The target is the sigma 54 modulation protein / S30EA ribosomal protein from Nocardioides.

Target sequence: MKVQVNTDTNVDVHEARSDEITAEIAQSLARFEDRVTRVEVHLGNESAGRPTGDDFRCLIEARPAGMDPIAVTHHAATLTDALSGATDRIEARLTSTFERKEGHESRDTIRGH

Starting minibinder: SKYAKELFRALDGFIAILDVDNQAALTLWAYMFRVANGLPVDKEELKKWLERFKKWFKEELKELENDEDYLNSEEKREVTKELKEAFEAYVNQ

Predicted complex (target, then binder):
Amino acid sequence: MKVQVNTDTNVDVHEARSDEITAEIAQSLARFEDRVTRVEVHLGNESAGRPTGDDFRCLIEARPAGMDPIAVTHHAATLTDALSGATDRIEARLTSTFERKEGHESRDTIRGH
Amino acid sequence: SKYAKELFRALDGFIAILDVDNQAALTLWAYMFRVANGLPVDKEELKKWLERFKKWFKEELKELENDEDYLNSEEKREVTKELKEAFEAYVNQ
């Protein structure tokens, strides 16, 4: 599983923080490692456009092998909260997606082992 | 291009303000992020997601006409109009 972190011009993420985000995503999605080839994380801050109070955004795009990309987004008051919310959403979306396929395709793939 | 950046900003605002959780909208967001920032994209994939978004957005606009929160929110209506205009400009360039 390859994880790439991208930022827009309004978000300053140092290399050490980018490495932490990469490790956190890889750990959170570890059970999908055999099925997801690439994950892209897009971090942004659009404070000037709308007065929502939730200035940070995170979009996570996962690329399952042989499938369309799956994307989620989350907006929050801090970068950490935007990242955490998007991470939870992509994990849940991948779970739902693969349970649907496993329920029809194969019983010999047993999770948790 | 200016059209790609405008579409990305409008799409991002629409998704945020209306709390959109549709895969065509979110996946198009990721492609437009790449285009707006000069990153490589598969042109055939971008075309596919533009068409999927167009189809979904057409139906979403119809549903929003009957949504009380939408009709009572100038902000929601404004971001929706901006996205409609930016999408039309992008595909017609």
């Amino acid at each position: 599983m390859k994880v790439q972190v991208n930022t827009d011009t309004n978000v300053d993420v140092h290399e050490a923080r980018s490495d932490e985000i990469t490790a956190e995503i890889a750990q959170s999605l570890a059970r999908f490692e055999d099925r997801v080839t690439r994950v892209e994380v897009h971090l942004g801050n659009e404070s000037a456009g709308r007065p929502t109070g939730d200035d940070f955004r995170c979009l996570i795009e996962a690329r399952p092998a042989g499938m369309d990309p799956i994307a989620v987004t989350h907006h929050a008051a801090t970068l950490t909260d935007a990242l955490s919310g998007a991470t939870d959403r992509i994990e849940a979306r991948l779970t739902s997606t693969f349970e649907r396929k496993e329920g029809h395709e194969s019983r010999d793939t047993i999770r948790g082992h | 291009s200016k059209y790609a950046k405008e579409l990305f900003r409008a799409l991002d605002g629409f998704i945020a303000i209306l709390d959109v959780d549709n895969q065509a909208a979110l996946t198009l967001w990721a492609y437009m992020f790449r285009v707006a920032n000069g990153l490589p994209v598969d042109k055939e994939e971008l075309k596919k997601w533009l068409e999927r978004f167009k189809k979904w957005f057409k139906e979403e606009l119809k549903e929003l006409e009957n949504d009380e929160d939408y009709l009572n929110s100038e902000e929601k209506r404004e971001v929706t109009k901006e996205l409609k205009e930016a999408f039309e400009a992008y595909v017609n360039q």

All structures and binding changes here are computed predictions, not laboratory measurements.

The first step is W29R, in the binder's second helix. By the model's reckoning, this variant is a far weaker binder than the starting design, which remains the current lead. The tryptophan rests against the target's H42, R57 and L59, while the arginine variant cannot be placed reliably. Repulsion from target R57 is a plausible cause, but only a guess.

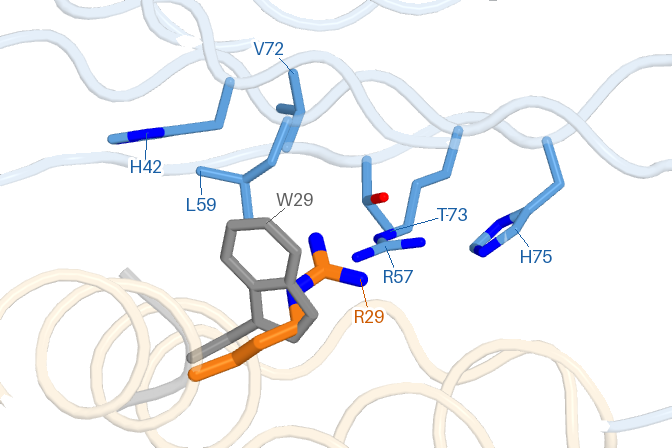
W29R, overlaid on the earlier design's pose near target H42, R57 and L59, with the old side chain gray, the new one orange and target residues blue. Here and below, any dashes link polar atoms that lie close in one sampled model; the text goes by what most predictions agree on, which may be fewer bonds.

Next comes L26V, in the same helix. The predicted outcome, compared with the current lead, is a loss of binding. Leucine touches target A71 and T73, and valine adds L59 and V72, but binder T27 loses touch with target P69. The shorter, branched side chain may make the helix sit differently. Leucine stays.

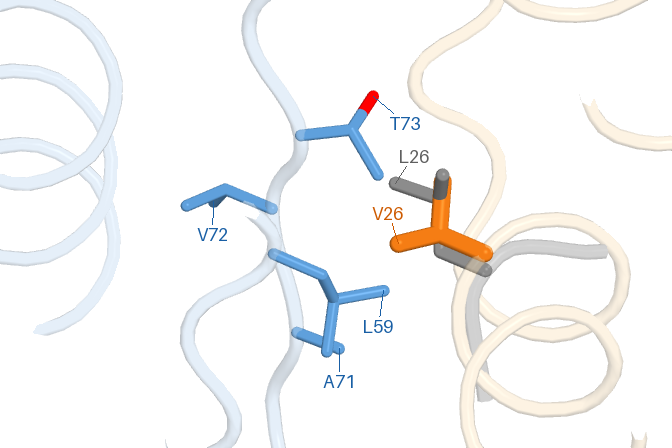
L26V beside target L59, A71, V72 and T73.

W29A, when placed in the current lead, shifts predicted binding strongly for the better. Alanine gives up the tryptophan's contacts with target H42 and R57 and only grazes L59. Elsewhere on the helix, binder Q23 now meets target I70, and binder A30 meets target E61. Removing the bulky ring seems to let the helix settle against the target's strands. W29A is carried forward.

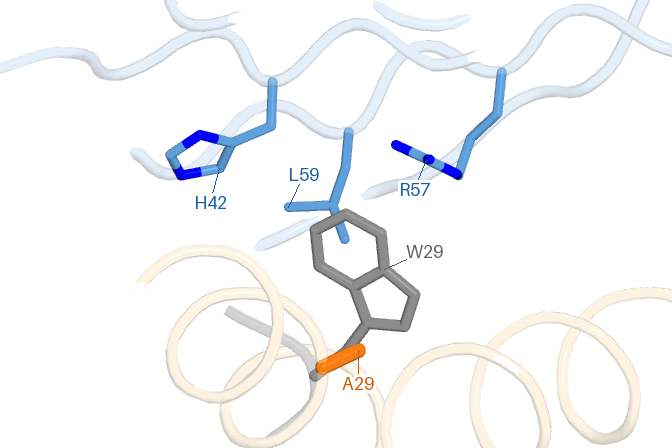
W29A with target H42, R57 and L59.

Think of F8V, in the first helix, as a large downgrade to predicted binding. Phenylalanine lies against target R57, whereas valine finds no lasting partner. Binder Q23, R34 and L39 also lose contacts with target I70, H42 and N6, respectively. An aromatic ring pairs well with arginine's flat, charged end, and valine is probably too short to substitute. The mutation is dropped.

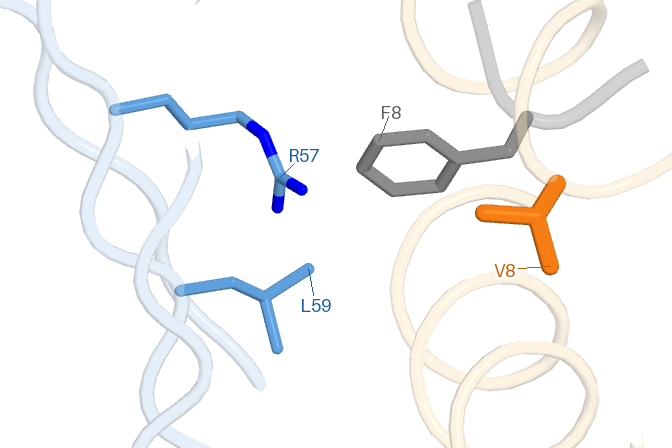
F8V near target R57 and L59.

Judged against the current lead, A30W in the second helix confers greatly diminished binding in the model. Alanine touches target E61, and tryptophan spreads over E40, H42 and L59 as well. But binder L26 parts from target T73, and binder T27 from target P69. The ring may act as a wedge, making its own contacts at its neighbors' expense. Alanine is kept.

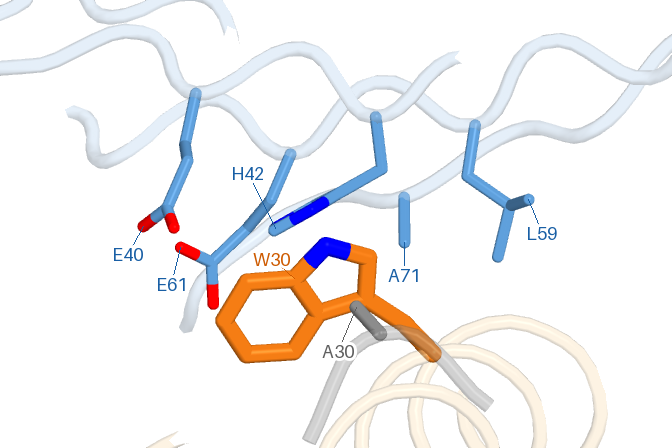
A30W among target E40, H42, L59 and E61.

The next mutation is A16K, in the first helix. The model makes this variant a stronger binder than the current lead. Lysine preserves alanine's contact with target H75 and adds a salt bridge to target E46. Its long stem and positive tip suit a spot with both a ring and an acid in reach, which likely explains the gain. The current lead now carries W29A and A16K.

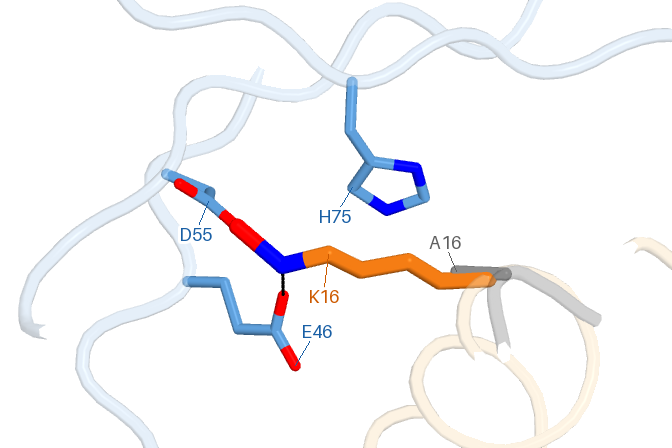
A16K with target E46, D55 and H75.

For F8M, with the current lead as the point of comparison, the computed outcome is a large loss of binding. Methionine only brushes target R57, where phenylalanine sits against it, and binder R34 loses its contact with target H42. A flexible hydrophobic chain is apparently no replacement for the flat ring, so F8 stays.

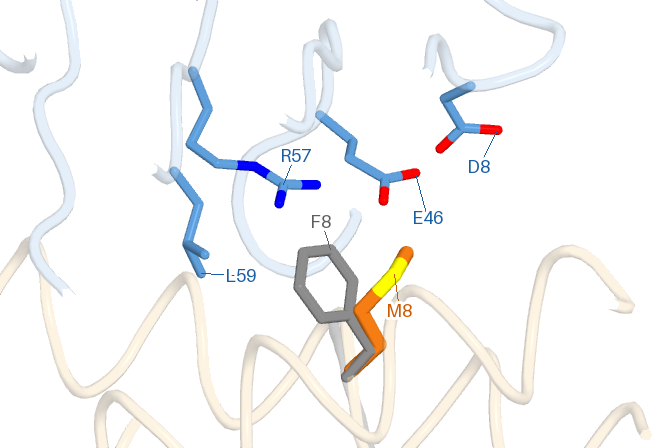
F8M near target D8, E46, R57 and L59.

Placed in the current lead's third helix, R52L leaves predicted binding about where it was. Arginine forms a salt bridge with D68 in a target loop, and leucine makes no consistent contact. The bridge may be dispensable because binder K48 and W49 also engage that aspartate. The mutation is not adopted.

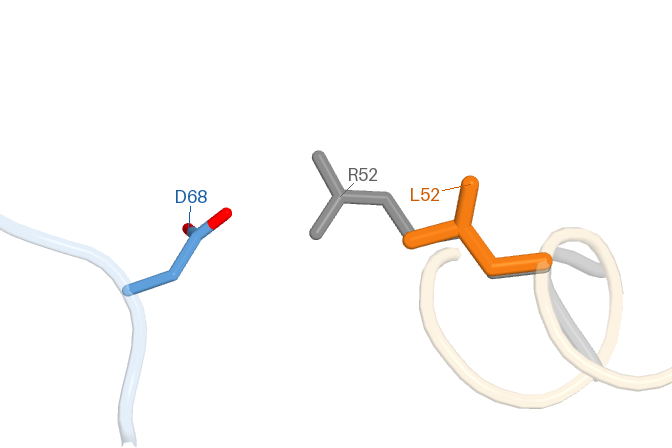
R52L and target D68.

Think of A24P, early in the second helix, as a neutral mutation for modelled binding. Neither alanine nor proline keeps contact with the target, although binder K16 picks up a contact with target D54. Proline is often tolerated in a helix's first turn, which may apply here. The current lead is unchanged.

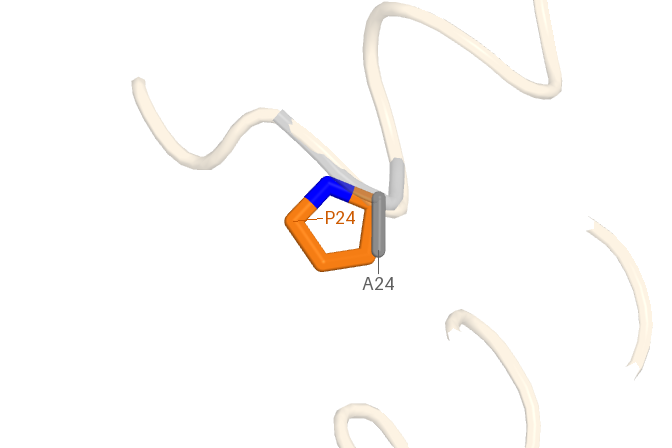
A24P, with no target residue close enough to be drawn.

Judged against the current lead, L26Y is predicted to diminish binding sharply. Tyrosine touches target A71, V72 and T73, as leucine now does, and adds a hydrogen bond to target R89. Meanwhile, binder A30 meets target L59 and binder R34 comes away from target H42. The larger ring may displace the helix enough to outweigh the new bond, and it is left out.

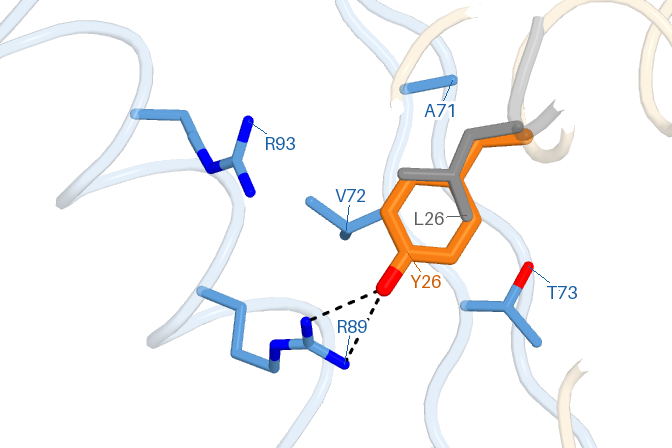
L26Y beside target A71, V72, T73 and R89.

The following step is A29K. By the model's reckoning, it makes a much weaker binder than the current lead. Where alanine hardly reaches target L59, lysine presses against it and hydrogen-bonds to target T73, but also brings a positive charge close to target R57. Binder D12 loses its salt bridge to that arginine, and binder R34 and N37 lose contacts with target H42 and D8. Both charge and bulk probably contribute, consistent with the earlier arginine and tryptophan here. Alanine remains.

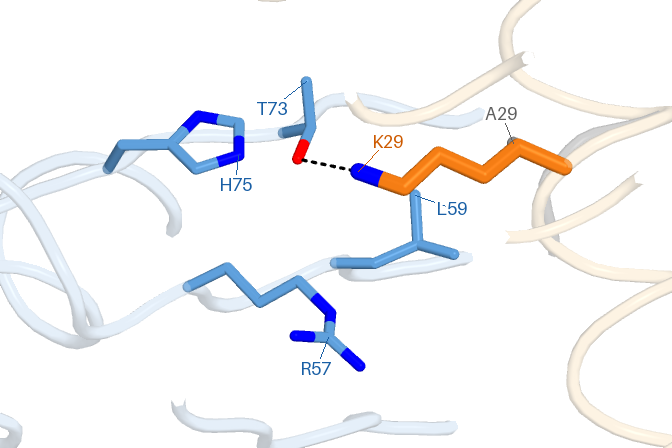
A29K among target R57, L59, T73 and H75.

The expected binding outcome for F8Y, relative to the current lead, is a loss. Tyrosine lies against target R57 as phenylalanine does, and even hydrogen-bonds to it. The contacts do not explain the decline, and phenylalanine is retained.

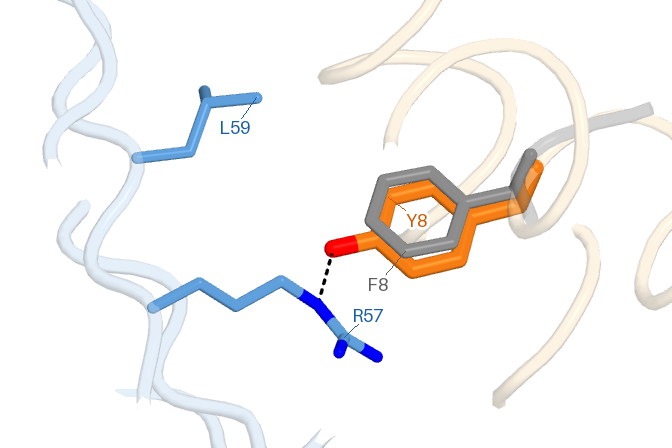
F8Y with target R57 and L59.

L26W, introduced into the current lead, shifts computed binding strongly for the worse. Tryptophan keeps leucine's contacts with target A71, V72 and T73 and extends to R93. Further along, binder T27, R34 and N37 lose contacts with target P69, H42 and D8. As with tyrosine, a big ring here seems to unseat the rest of the helix, so L26 stays.

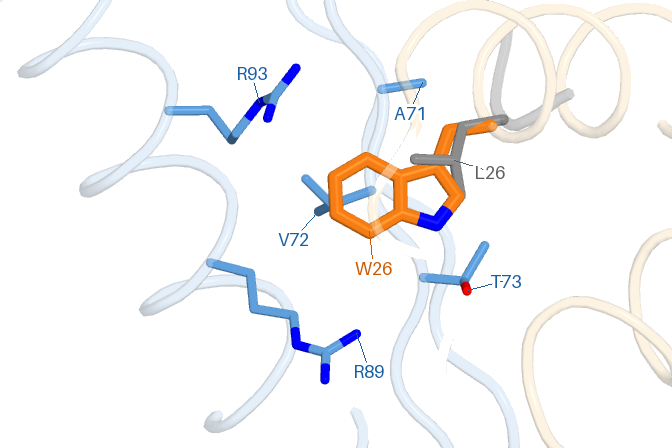
L26W beside target A71, V72, T73 and R93.

Think of F8E as roughly neutral for predicted binding. Glutamate replaces the ring's contact with target R57 with a salt bridge to the same residue. Binder F33 gains a contact with target L43, while binder Y31 loses its hydrogen bond to target R63. Opposite charge appears to be a second workable way to hold R57, but the current lead keeps phenylalanine.

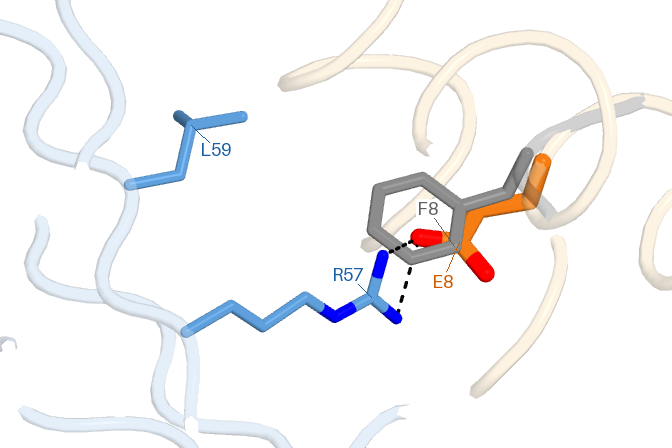
F8E near target R57 and L59.

Set against the current lead, F33L in the second helix confers essentially no change in modelled binding. Phenylalanine covers target N6, T7, D8 and H42, while leucine touches H42 and L59. Binder A30 also reaches target L59, but several contacts vanish, including the salt bridge from binder D12 to target R57. Why this costs so little is unclear from the contacts. The mutation is not carried forward.

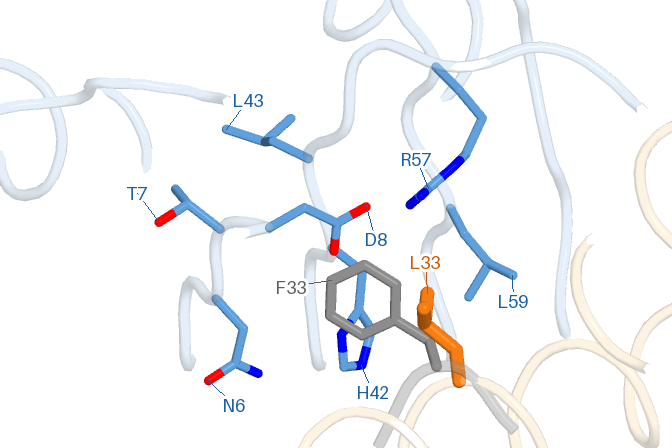
F33L among target N6, T7, D8, H42 and L59.

One position along is R34Q, which the model rates a far weaker binder than the current lead. Arginine forms salt bridges with target E40 and E61 and leans on H42, despite the nearby positive charge of target R63. Glutamine offers the two acids only hydrogen bonds, and binder N37 loses its contact with target D8. The acidic pair seems to need a full positive charge, and arginine stays.

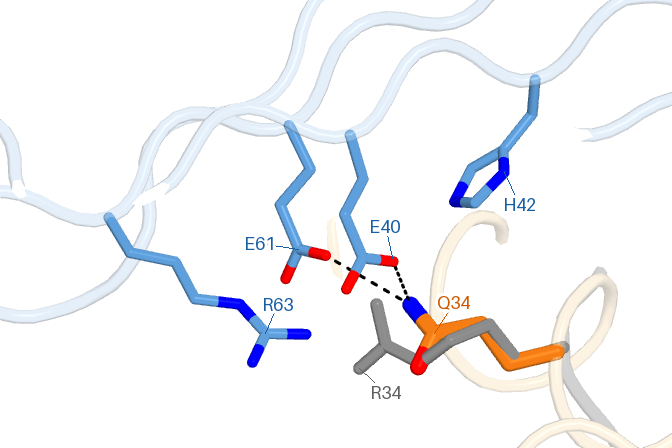
R34Q with target E40, H42, E61 and R63.

The best design overall carries A16K and W29A. It is predicted to bind far better than the starting design, with a confidently modelled interface.

Final sequence: SKYAKELFRALDGFIKILDVDNQAALTLAAYMFRVANGLPVDKEELKKWLERFKKWFKEELKELENDEDYLNSEEKREVTKELKEAFEAYVNQ

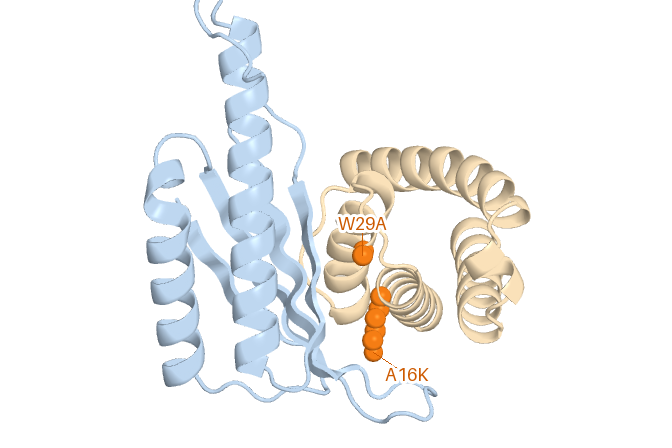
The final complex, with the target pale blue, the binder pale orange and the side chains changed by A16K and W29A as orange spheres.

The predictions favor a binder whose second helix lies snugly across the target's strands. That means alanine at binder positions 29 and 30, and leucine at 26 against target A71, V72 and T73. Valine at 26 does worse, and tyrosine or tryptophan much worse. Tryptophan at 29 or 30 is also best avoided, as is a long, positive side chain at 29, near target R57. A residue that touches more of the target can still weaken predicted binding.

Around that close fit, the predictions favor matched charges: binder R34 against target E40 and E61, and binder K16 against target E46. Binder position 8 does best engaging target R57 through phenylalanine or glutamate, while tyrosine falls short and valine and methionine fall far short. The final model also pairs binder D12, D21, K48 and E82 with target R57, R93, D68 and R50, respectively, though no step mutates those residues. Binder positions 24, 33 and 52 look more forgiving, each on the evidence of a single substitution.